# Recognition of a ChsH2 OB-fold domain by a minibinder

The target is a ChsH2 C-terminal OB-fold domain-containing protein from Pseudonocardiaceae, possibly just one domain of it: MDVQPVVAEPDPRVRVAGEGDGLLLLGVRCAGCGLAAVEPVLRCGACGGDTEPTSLRPNGNVWSWTVVGVGPDRGTAFAYVDLDDGPRVLVRLGEGTPRVVGTRVRVRGTTPDGDLEAGA

The starting binder has 65 residues: MSIREILESVVEEALESGGAGIEIRKVGSDSAEYIDPKSVDDLLKIMEEAAKNGISLEIDIIPKN

Co-folded model of the target and the binder:
């Protein structure tokens, strides 16, 4: 069964295009001020300008992380990553990636459930 | 497992533990927030607020007694 958003009208997942070294995130950029977002917003939250579709590079640095400390999922980590192109995105951190603010990471793709996954 | 599914598991486990709470500890600080488990959206909002301040978190389940 393919993963598809069945829940009507939720915010869509961050979309990706390509694979491997060619992977890009699909987002928008404000035509007025140049700020980028991964959410497909129609208007820029900073200046109110119209947005245009854009591709964003998948590289960034860990801004903050969260770890589950209990239960069968103990040790699972998430991170907010500041992408080089500007947006901050929530990702699943891959195994072996240090849980350290500032760690250089790259989005590798999406999990089968549609979340972004990133690692060093 | 998705991030949402993992957080759902934490909430479900707290509910199954007889009303155990969820403790959210700020890394590098003595402070922690104790919440009654209601929904994944509550956890996500707390994570988002912490991220605005560059604060990393540990999420645990704390027995009621």
């Amino acid at each position: 069964m393919d993963v598809q958003p069945v829940v009507a009208e939720p915010d869509p997942r961050v979309r990706v295009a390509g694979e491997g070294d060619g992977l890009l995130l699909l987002g928008v950029r404000c035509a007025g001020c140049g700020l980028a977002a991964v959410e497909p917003v129609l208007r820029c939250g900073a200046c109110g300008g119209d947005t245009e579709p854009t591709s964003l590079r998948p590289n960034g640095n860990v801004w903050s992380w969260t770890v589950v400390g209990v239960g069968p999922d103990r040790g699972t980590a998430f991170a907010y990553v500041d992408l080089d192109d500007g947006p901050r995105v929530l990702v699943r951190l891959g195994e072996g990636t240090p849980r350290v603010v500032g760690t250089r990471v790259r989005v590798r793709g999406t999990t089968p459930d549609g979340d972004l996954e990133a690692g060093a | 497992m998705s991030i949402r599914e993992i957080l759902e598991s934490v909430v479900e486990e707290a509910l199954e533990s007889g009303g155990a709470g969820i403790e959210i500890r700020k890394v590098g600080s003595d402070s922690a927030e104790y919440i009654d488990p209601k929904s994944v959206d509550d956890l996500l909002k707390i994570m988002e607020e912490a991220a605005k301040n560059g604060i990393s978190l540990e999420i645990d389940i704390i027995p009621k007694n």

The site has two neighboring parts. The binder's third strand pairs with the target's edge at Trp65, Val67 and Gly69. Its helices cover a hydrophobic face around target Phe78 and Leu90, bordered by Asp73, Arg92, Asp113 and Asp115.

All structures and binding effects described here are model predictions, not laboratory measurements. Each mutant is built from and compared with the baseline, the best design so far.

## The hydrophobic face and its borders

Ile3→Phe with Ser56→Val makes predicted binding much weaker. In the baseline, Ile3 of the first helix rests against target Phe78, Leu90, Val91, Arg92 and Asp115, while Ser56 of the third strand hydrogen-bonds to target Trp65. A ring may fit the first site poorly, and valine lacks serine's hydroxyl. The mutant cannot be placed reliably on the target, so both explanations are tentative.

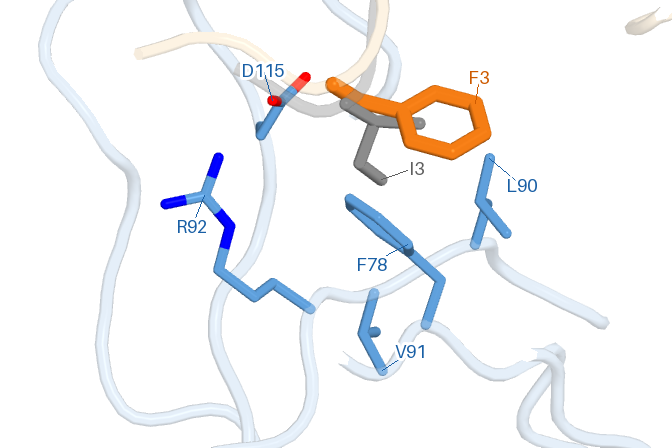
Ile3→Phe near target Phe78, Leu90 and Arg92, with the old side chain gray, the new one orange and target residues blue. The close-ups each come from a single predicted structure, whose polar contacts are dashed; the description keeps to bonds found in a majority of the models.

With Met1→Lys and Glu58→Lys, predicted binding is stronger, and both edits enter the baseline. At the binder's N-terminus, Lys1 keeps the backbone hydrogen bond to target Arg92 and adds a salt bridge to target Asp73. Position 58, on the third strand, touches target Val67 before and after. The salt bridge is a plausible cause, though both edits add positive charge opposite an acidic target.

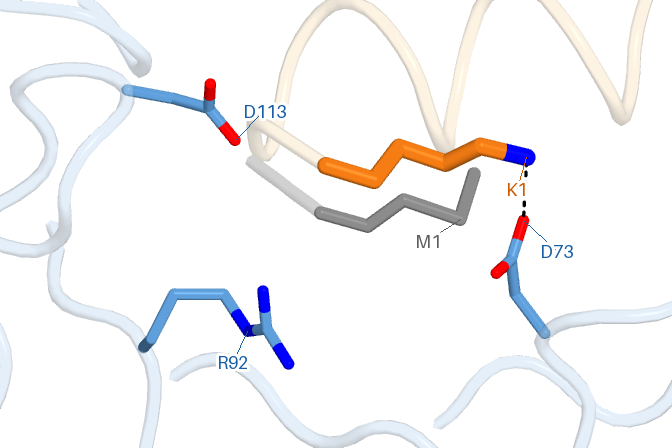
Met1→Lys beside target Asp73, Arg92 and Asp113.

## The strand edge and the helices

Val27→Ile and Gly54→Arg, both in loops, give stronger predicted binding and are carried forward. Ile27 lies against target Trp65, as valine does. Glycine only grazes target Trp63 and Ser64, whereas Arg54 hydrogen-bonds to the backbone of Trp63 and lies against that residue and target Val101. Covering more surface probably helps, but neither edit is tried alone.

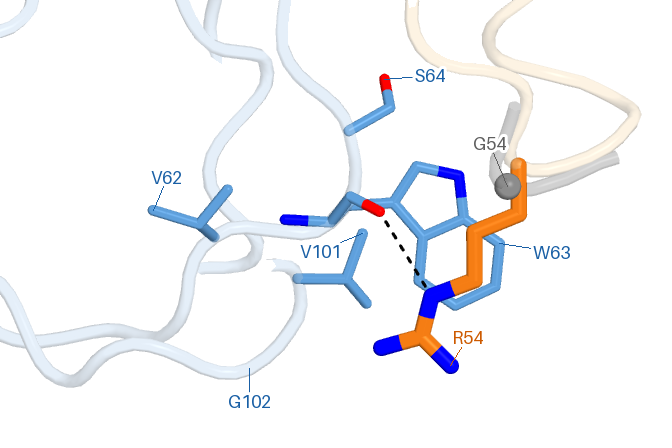
Gly54→Arg near target Trp63, Ser64 and Val101.

Predicted binding weakens with Arg4→Ala and Leu57→Phe. The first helix loses its salt bridge to target Asp11, and alanine merely brushes target Pro10. On the third strand, Phe57 retains leucine's backbone pairing with target Trp65 and Val67 and its contact with Thr66. The missing charge pair may matter, or the ring may be awkward here.

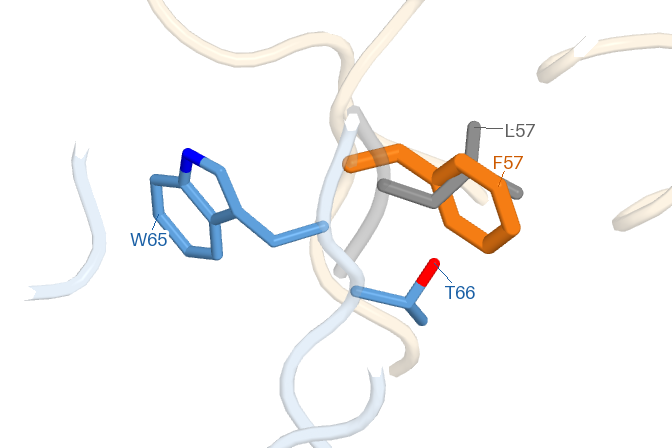
Leu57→Phe beside target Trp65 and Thr66.

The mutant combining Arg4→Asn, Met47→Phe, Arg54→Ile and Lys58→Tyr is predicted to bind much more weakly. It gives up the salt bridge to target Asp11 and the hydrogen bond from position 54 to target Trp63. In the second helix, Phe47 keeps target Phe78 but trades Leu90 for Thr66, while binder Ile6 leaves target Phe78 and Arg92. Tyr58 additionally reaches target Gly69. Disturbed helix packing and lost positive charge are both candidate causes.

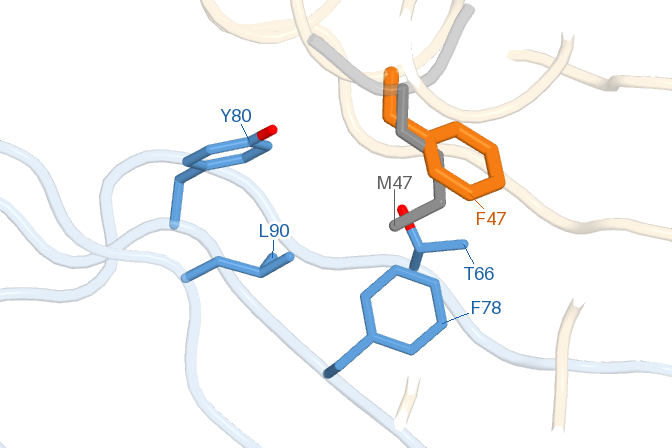
Met47→Phe among target Thr66, Phe78, Tyr80 and Leu90.

Met47→Val with Lys58→Gln leaves predicted binding about the same, so the baseline stays. The shorter Val47 reaches target Phe78 but not Leu90, and Gln58 still touches target Val67. Binder Ile6 leaves Phe78 and, along with binder Val10, meets target Val68. Repacking may compensate, and a positive charge at 58 appears dispensable.

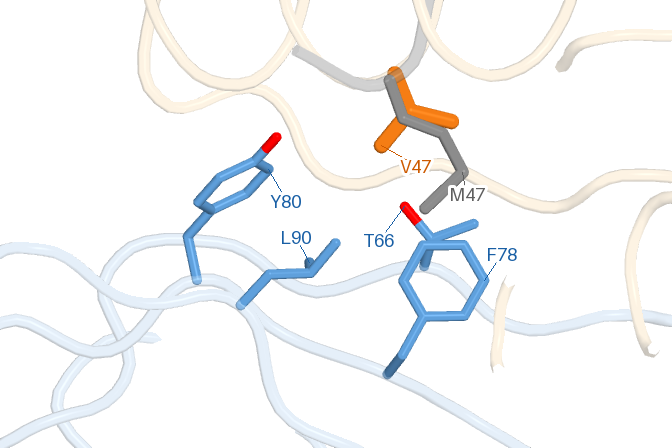
Met47→Val near target Thr66, Phe78, Tyr80 and Leu90.

Much weaker predicted binding follows Ile3→Gln with Leu57→Trp. Gln3 still touches target Phe78 and Leu90 but no longer Val91 or Arg92, and binder Met47 loses its hold on Phe78 and Leu90. Trp57 preserves the strand pairing. A polar amide probably suits the hydrophobic face poorly, although the bulky indole could also push the second helix away.

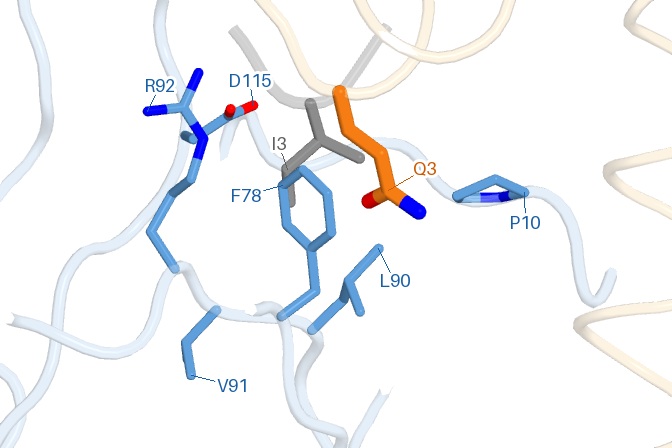
Ile3→Gln among target Phe78, Leu90, Val91, Arg92 and Asp115.

## The loops and the rim

Ser17→Arg alone strengthens predicted binding and joins the baseline. Serine in this loop makes no lasting contact, and arginine only skims target Val70. So little contact hardly explains the gain; longer-range attraction to the acidic target is one possibility.

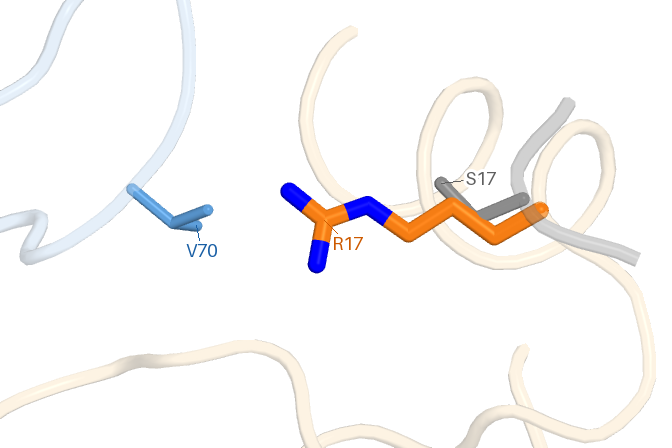
Ser17→Arg near target Val70.

For Ile3→Phe with Arg54→Leu, predicted binding is much weaker. Phe3 touches target Phe78 and Leu90 but misses Val91 and Arg92, and binder Leu7 and Met47 both lose Phe78. Leu54 stays against target Trp63 and Val101 without arginine's hydrogen bond or charge. Both mutants carrying Phe3 fare badly, suggesting that the ring disrupts its neighbors' packing, though each has a second edit.

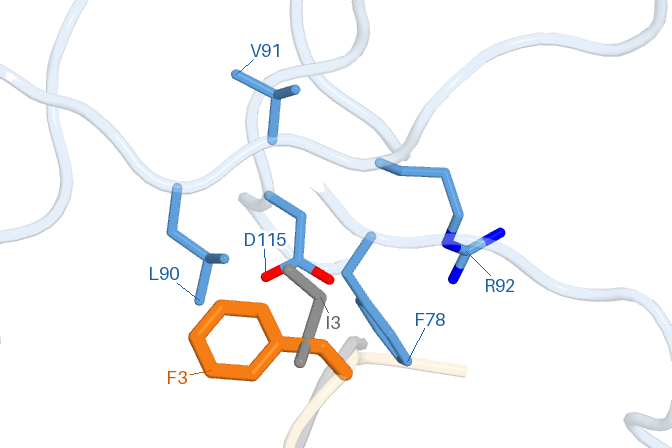
Ile3→Phe against target Phe78, Leu90, Val91, Arg92 and Asp115.

Together, Lys1→Asn, Val10→Ala, Ser56→Leu and Lys58→Glu make predicted binding much weaker. The edits remove the charge paired with target Asp73, shorten a helix side chain touching target Val70, eliminate the hydroxyl beside target Trp65 and restore an acid beside target Val67. No dependable bound arrangement emerges, so the new contacts are unknown.

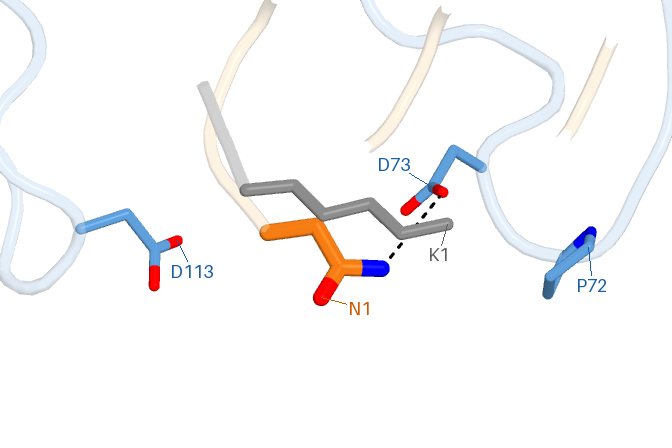
Lys1→Asn near target Pro72, Asp73 and Asp113.

Predicted binding is essentially unchanged by Leu7→Met with Asp41→Val, and neither is kept. Met7 takes over leucine's contact with target Phe78, while position 41 in the second helix has no persistent contact either way. Some packing nearby is lost, including binder Met47 against target Leu90, at no evident cost. A similarly sized hydrophobic side chain seems adequate at 7.

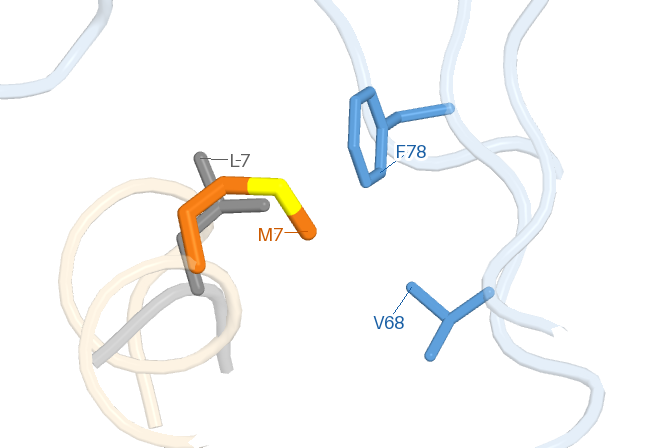
Leu7→Met beside target Val68 and Phe78.

Arg17→Ser with Asp60→Arg yields weaker predicted binding. On the third strand, Arg60 settles against target Gly69, which aspartate only grazes, but position 17 and binder Val10 lose touch with target Val70. Undoing the favorable Arg17 edit may be explanation enough. Net charge rises here, so adding positive charge just anywhere is not sufficient.

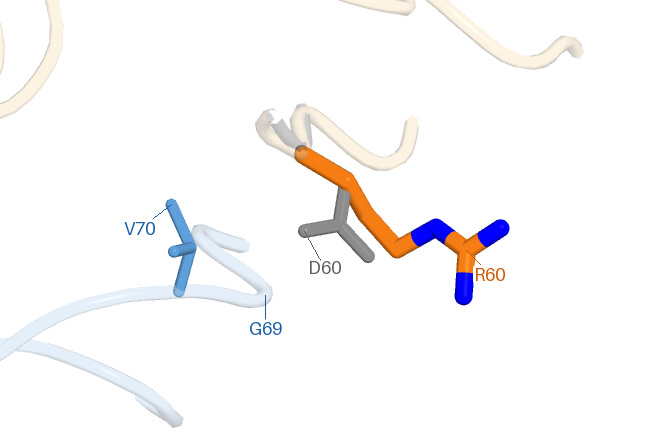
Asp60→Arg beside target Gly69 and Val70.

With Ser2→Tyr, Arg17→Met, Arg54→Asn and Asp60→Ser, predicted binding becomes much weaker. Near the N-terminus, Tyr2 loses the backbone hydrogen bond to target Asp113 and only brushes Asp115. Met17 has no stable contact, Asn54 keeps its bond to target Trp63 but loses Val101, and Ser60 remains marginal. The altered N-terminus and the removal of both arginines may each contribute.

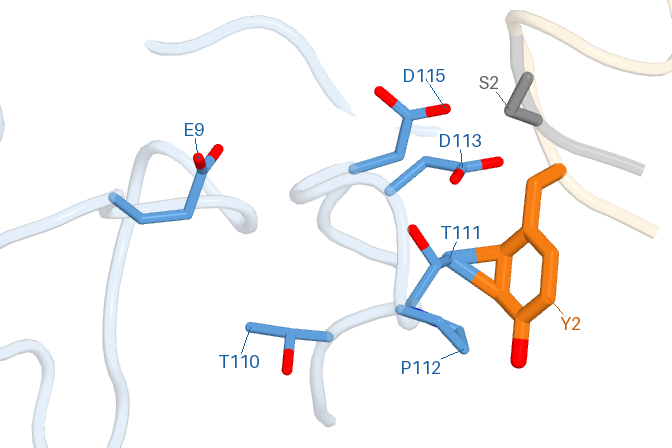
Ser2→Tyr near target Pro112, Asp113 and Asp115.

Arg54→Lys on its own makes no appreciable difference to predicted binding, and arginine stays. Lysine lies against target Trp63 but lacks both the hydrogen bond and the contact with target Val101. Those interactions therefore seem optional. What the two side chains share, a long stem beside the indole and a positive tip, may count for more.

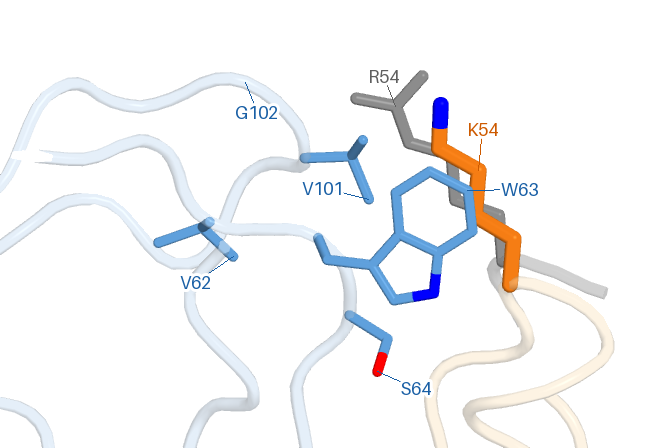
Arg54→Lys near target Trp63, Ser64 and Val101.

Lys1→Met, Asp36→Tyr, Met47→Leu and Arg54→Lys jointly weaken predicted binding. Met1 cannot form the salt bridge to target Asp73, Leu47 keeps target Phe78 but loses Leu90, and binder Ile6 slips off target Phe78 and Arg92. Loop position 36 makes no regular contact. Since Lys54 alone is neutral and an earlier mutant tolerates a shorter residue 47, the lost salt bridge is the leading suspect.

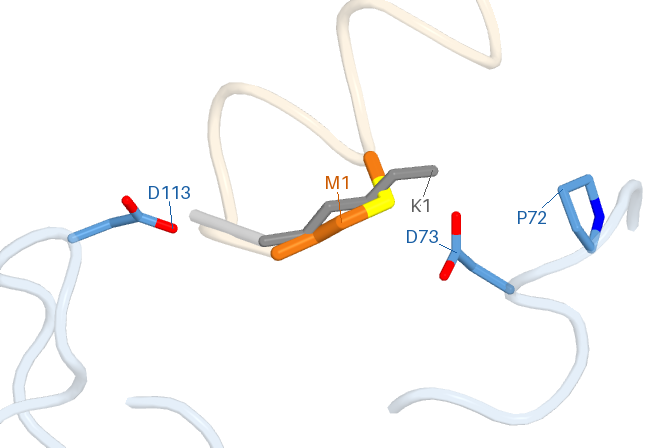
Lys1→Met beside target Pro72, Asp73 and Asp113.

## The third strand and its surroundings

Predicted binding is weaker for Ile59→Val with Ile61→Leu. Val59 maintains backbone pairing with target Val67 and Gly69 but, being a carbon smaller, no longer touches Thr66. Leu61 still meets target Val70. The lost packing may be responsible, as may leucine's lower preference for a strand.

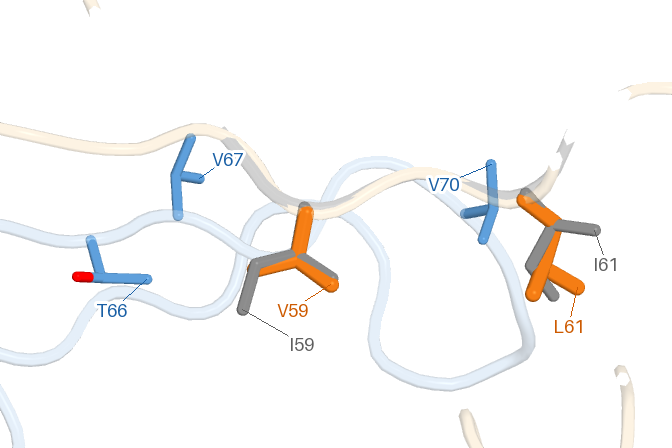
Ile59→Val and Ile61→Leu along target Thr66, Val67 and Val70.

Gly18→Pro, Leu44→Phe, Ile61→Val and Ile62→Ala produce stronger predicted binding and become part of the baseline. In the second helix, Leu44 scarcely reaches target Tyr80, whereas Phe44 rests on target Leu90. Val61 keeps target Val70, which binder Glu13 now also touches. Positions 18 and 62 have no sustained target contact. The ring plausibly extends the hydrophobic interface, and proline may stiffen its loop, but their effects cannot be separated.

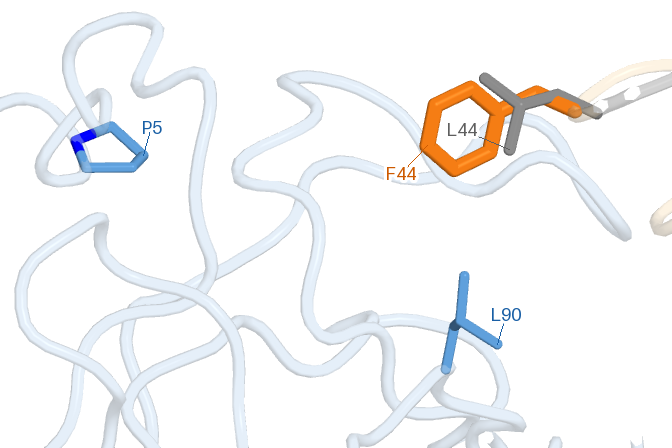
Leu44→Phe near target Pro5 and Leu90.

The pair Arg54→Pro and Ser56→Asn makes predicted binding weaker. Pro54 still touches target Trp63 but loses the hydrogen bond and Val101. Asn56 bonds to the backbone of target Trp65 yet lacks serine's additional bond to that residue. Because lysine at 54 gives up the same contacts harmlessly, likelier causes are the lost charge, proline's rigid backbone or the missing hydroxyl.

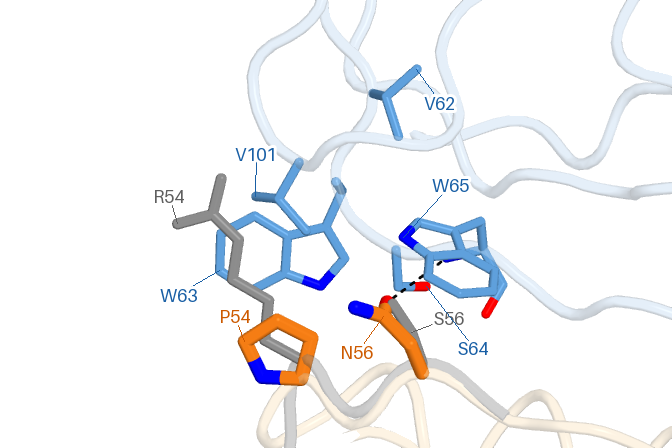
Ser56→Asn and Arg54→Pro beside target Trp63, Ser64, Trp65 and Val101.

## The whole interface

The best design carries Lys1, Arg17, Pro18, Ile27, Phe44, Arg54, Lys58, Val61 and Ala62. Its predicted binding is much stronger than that of the starting binder, and its interface is modelled with confidence.

Its sequence is: KSIREILESVVEEALERPGAGIEIRKIGSDSAEYIDPKSVDDLFKIMEEAAKNRISLKIDVAPKN

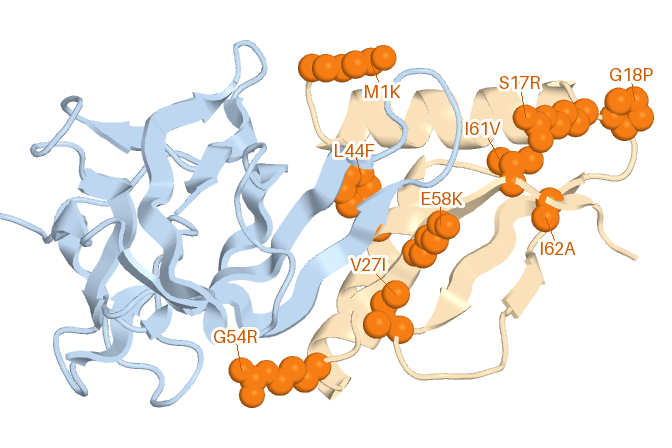
The final complex, with the target pale blue, the binder pale orange and side chains that differ from the start as orange spheres.

On the face around target Phe78 and Leu90, the predictions favor a hydrophobic cluster of binder Ile3, Ile6, Leu7, Phe44 and Met47. Methionine at 7 and valine at 47 appear tolerable. Along the target's strand edge, they favor intact backbone pairing through binder Leu57 and Ile59, with a small hydroxyl at 56 beside target Trp65 and valine at 61 against target Val70.

Around the rim, they favor well-placed positive side chains on the binder: Lys1 for target Asp73, Arg4 toward target Asp11, arginine or lysine at 54 beside target Trp63, and arginine at 17, the only gain traced to a single edit.

They disfavor phenylalanine or glutamine at binder position 3, aromatic rings at 57, shortening Ile59 and replacing Ser56. These cautions all come from mutants with several edits, so each is an inference.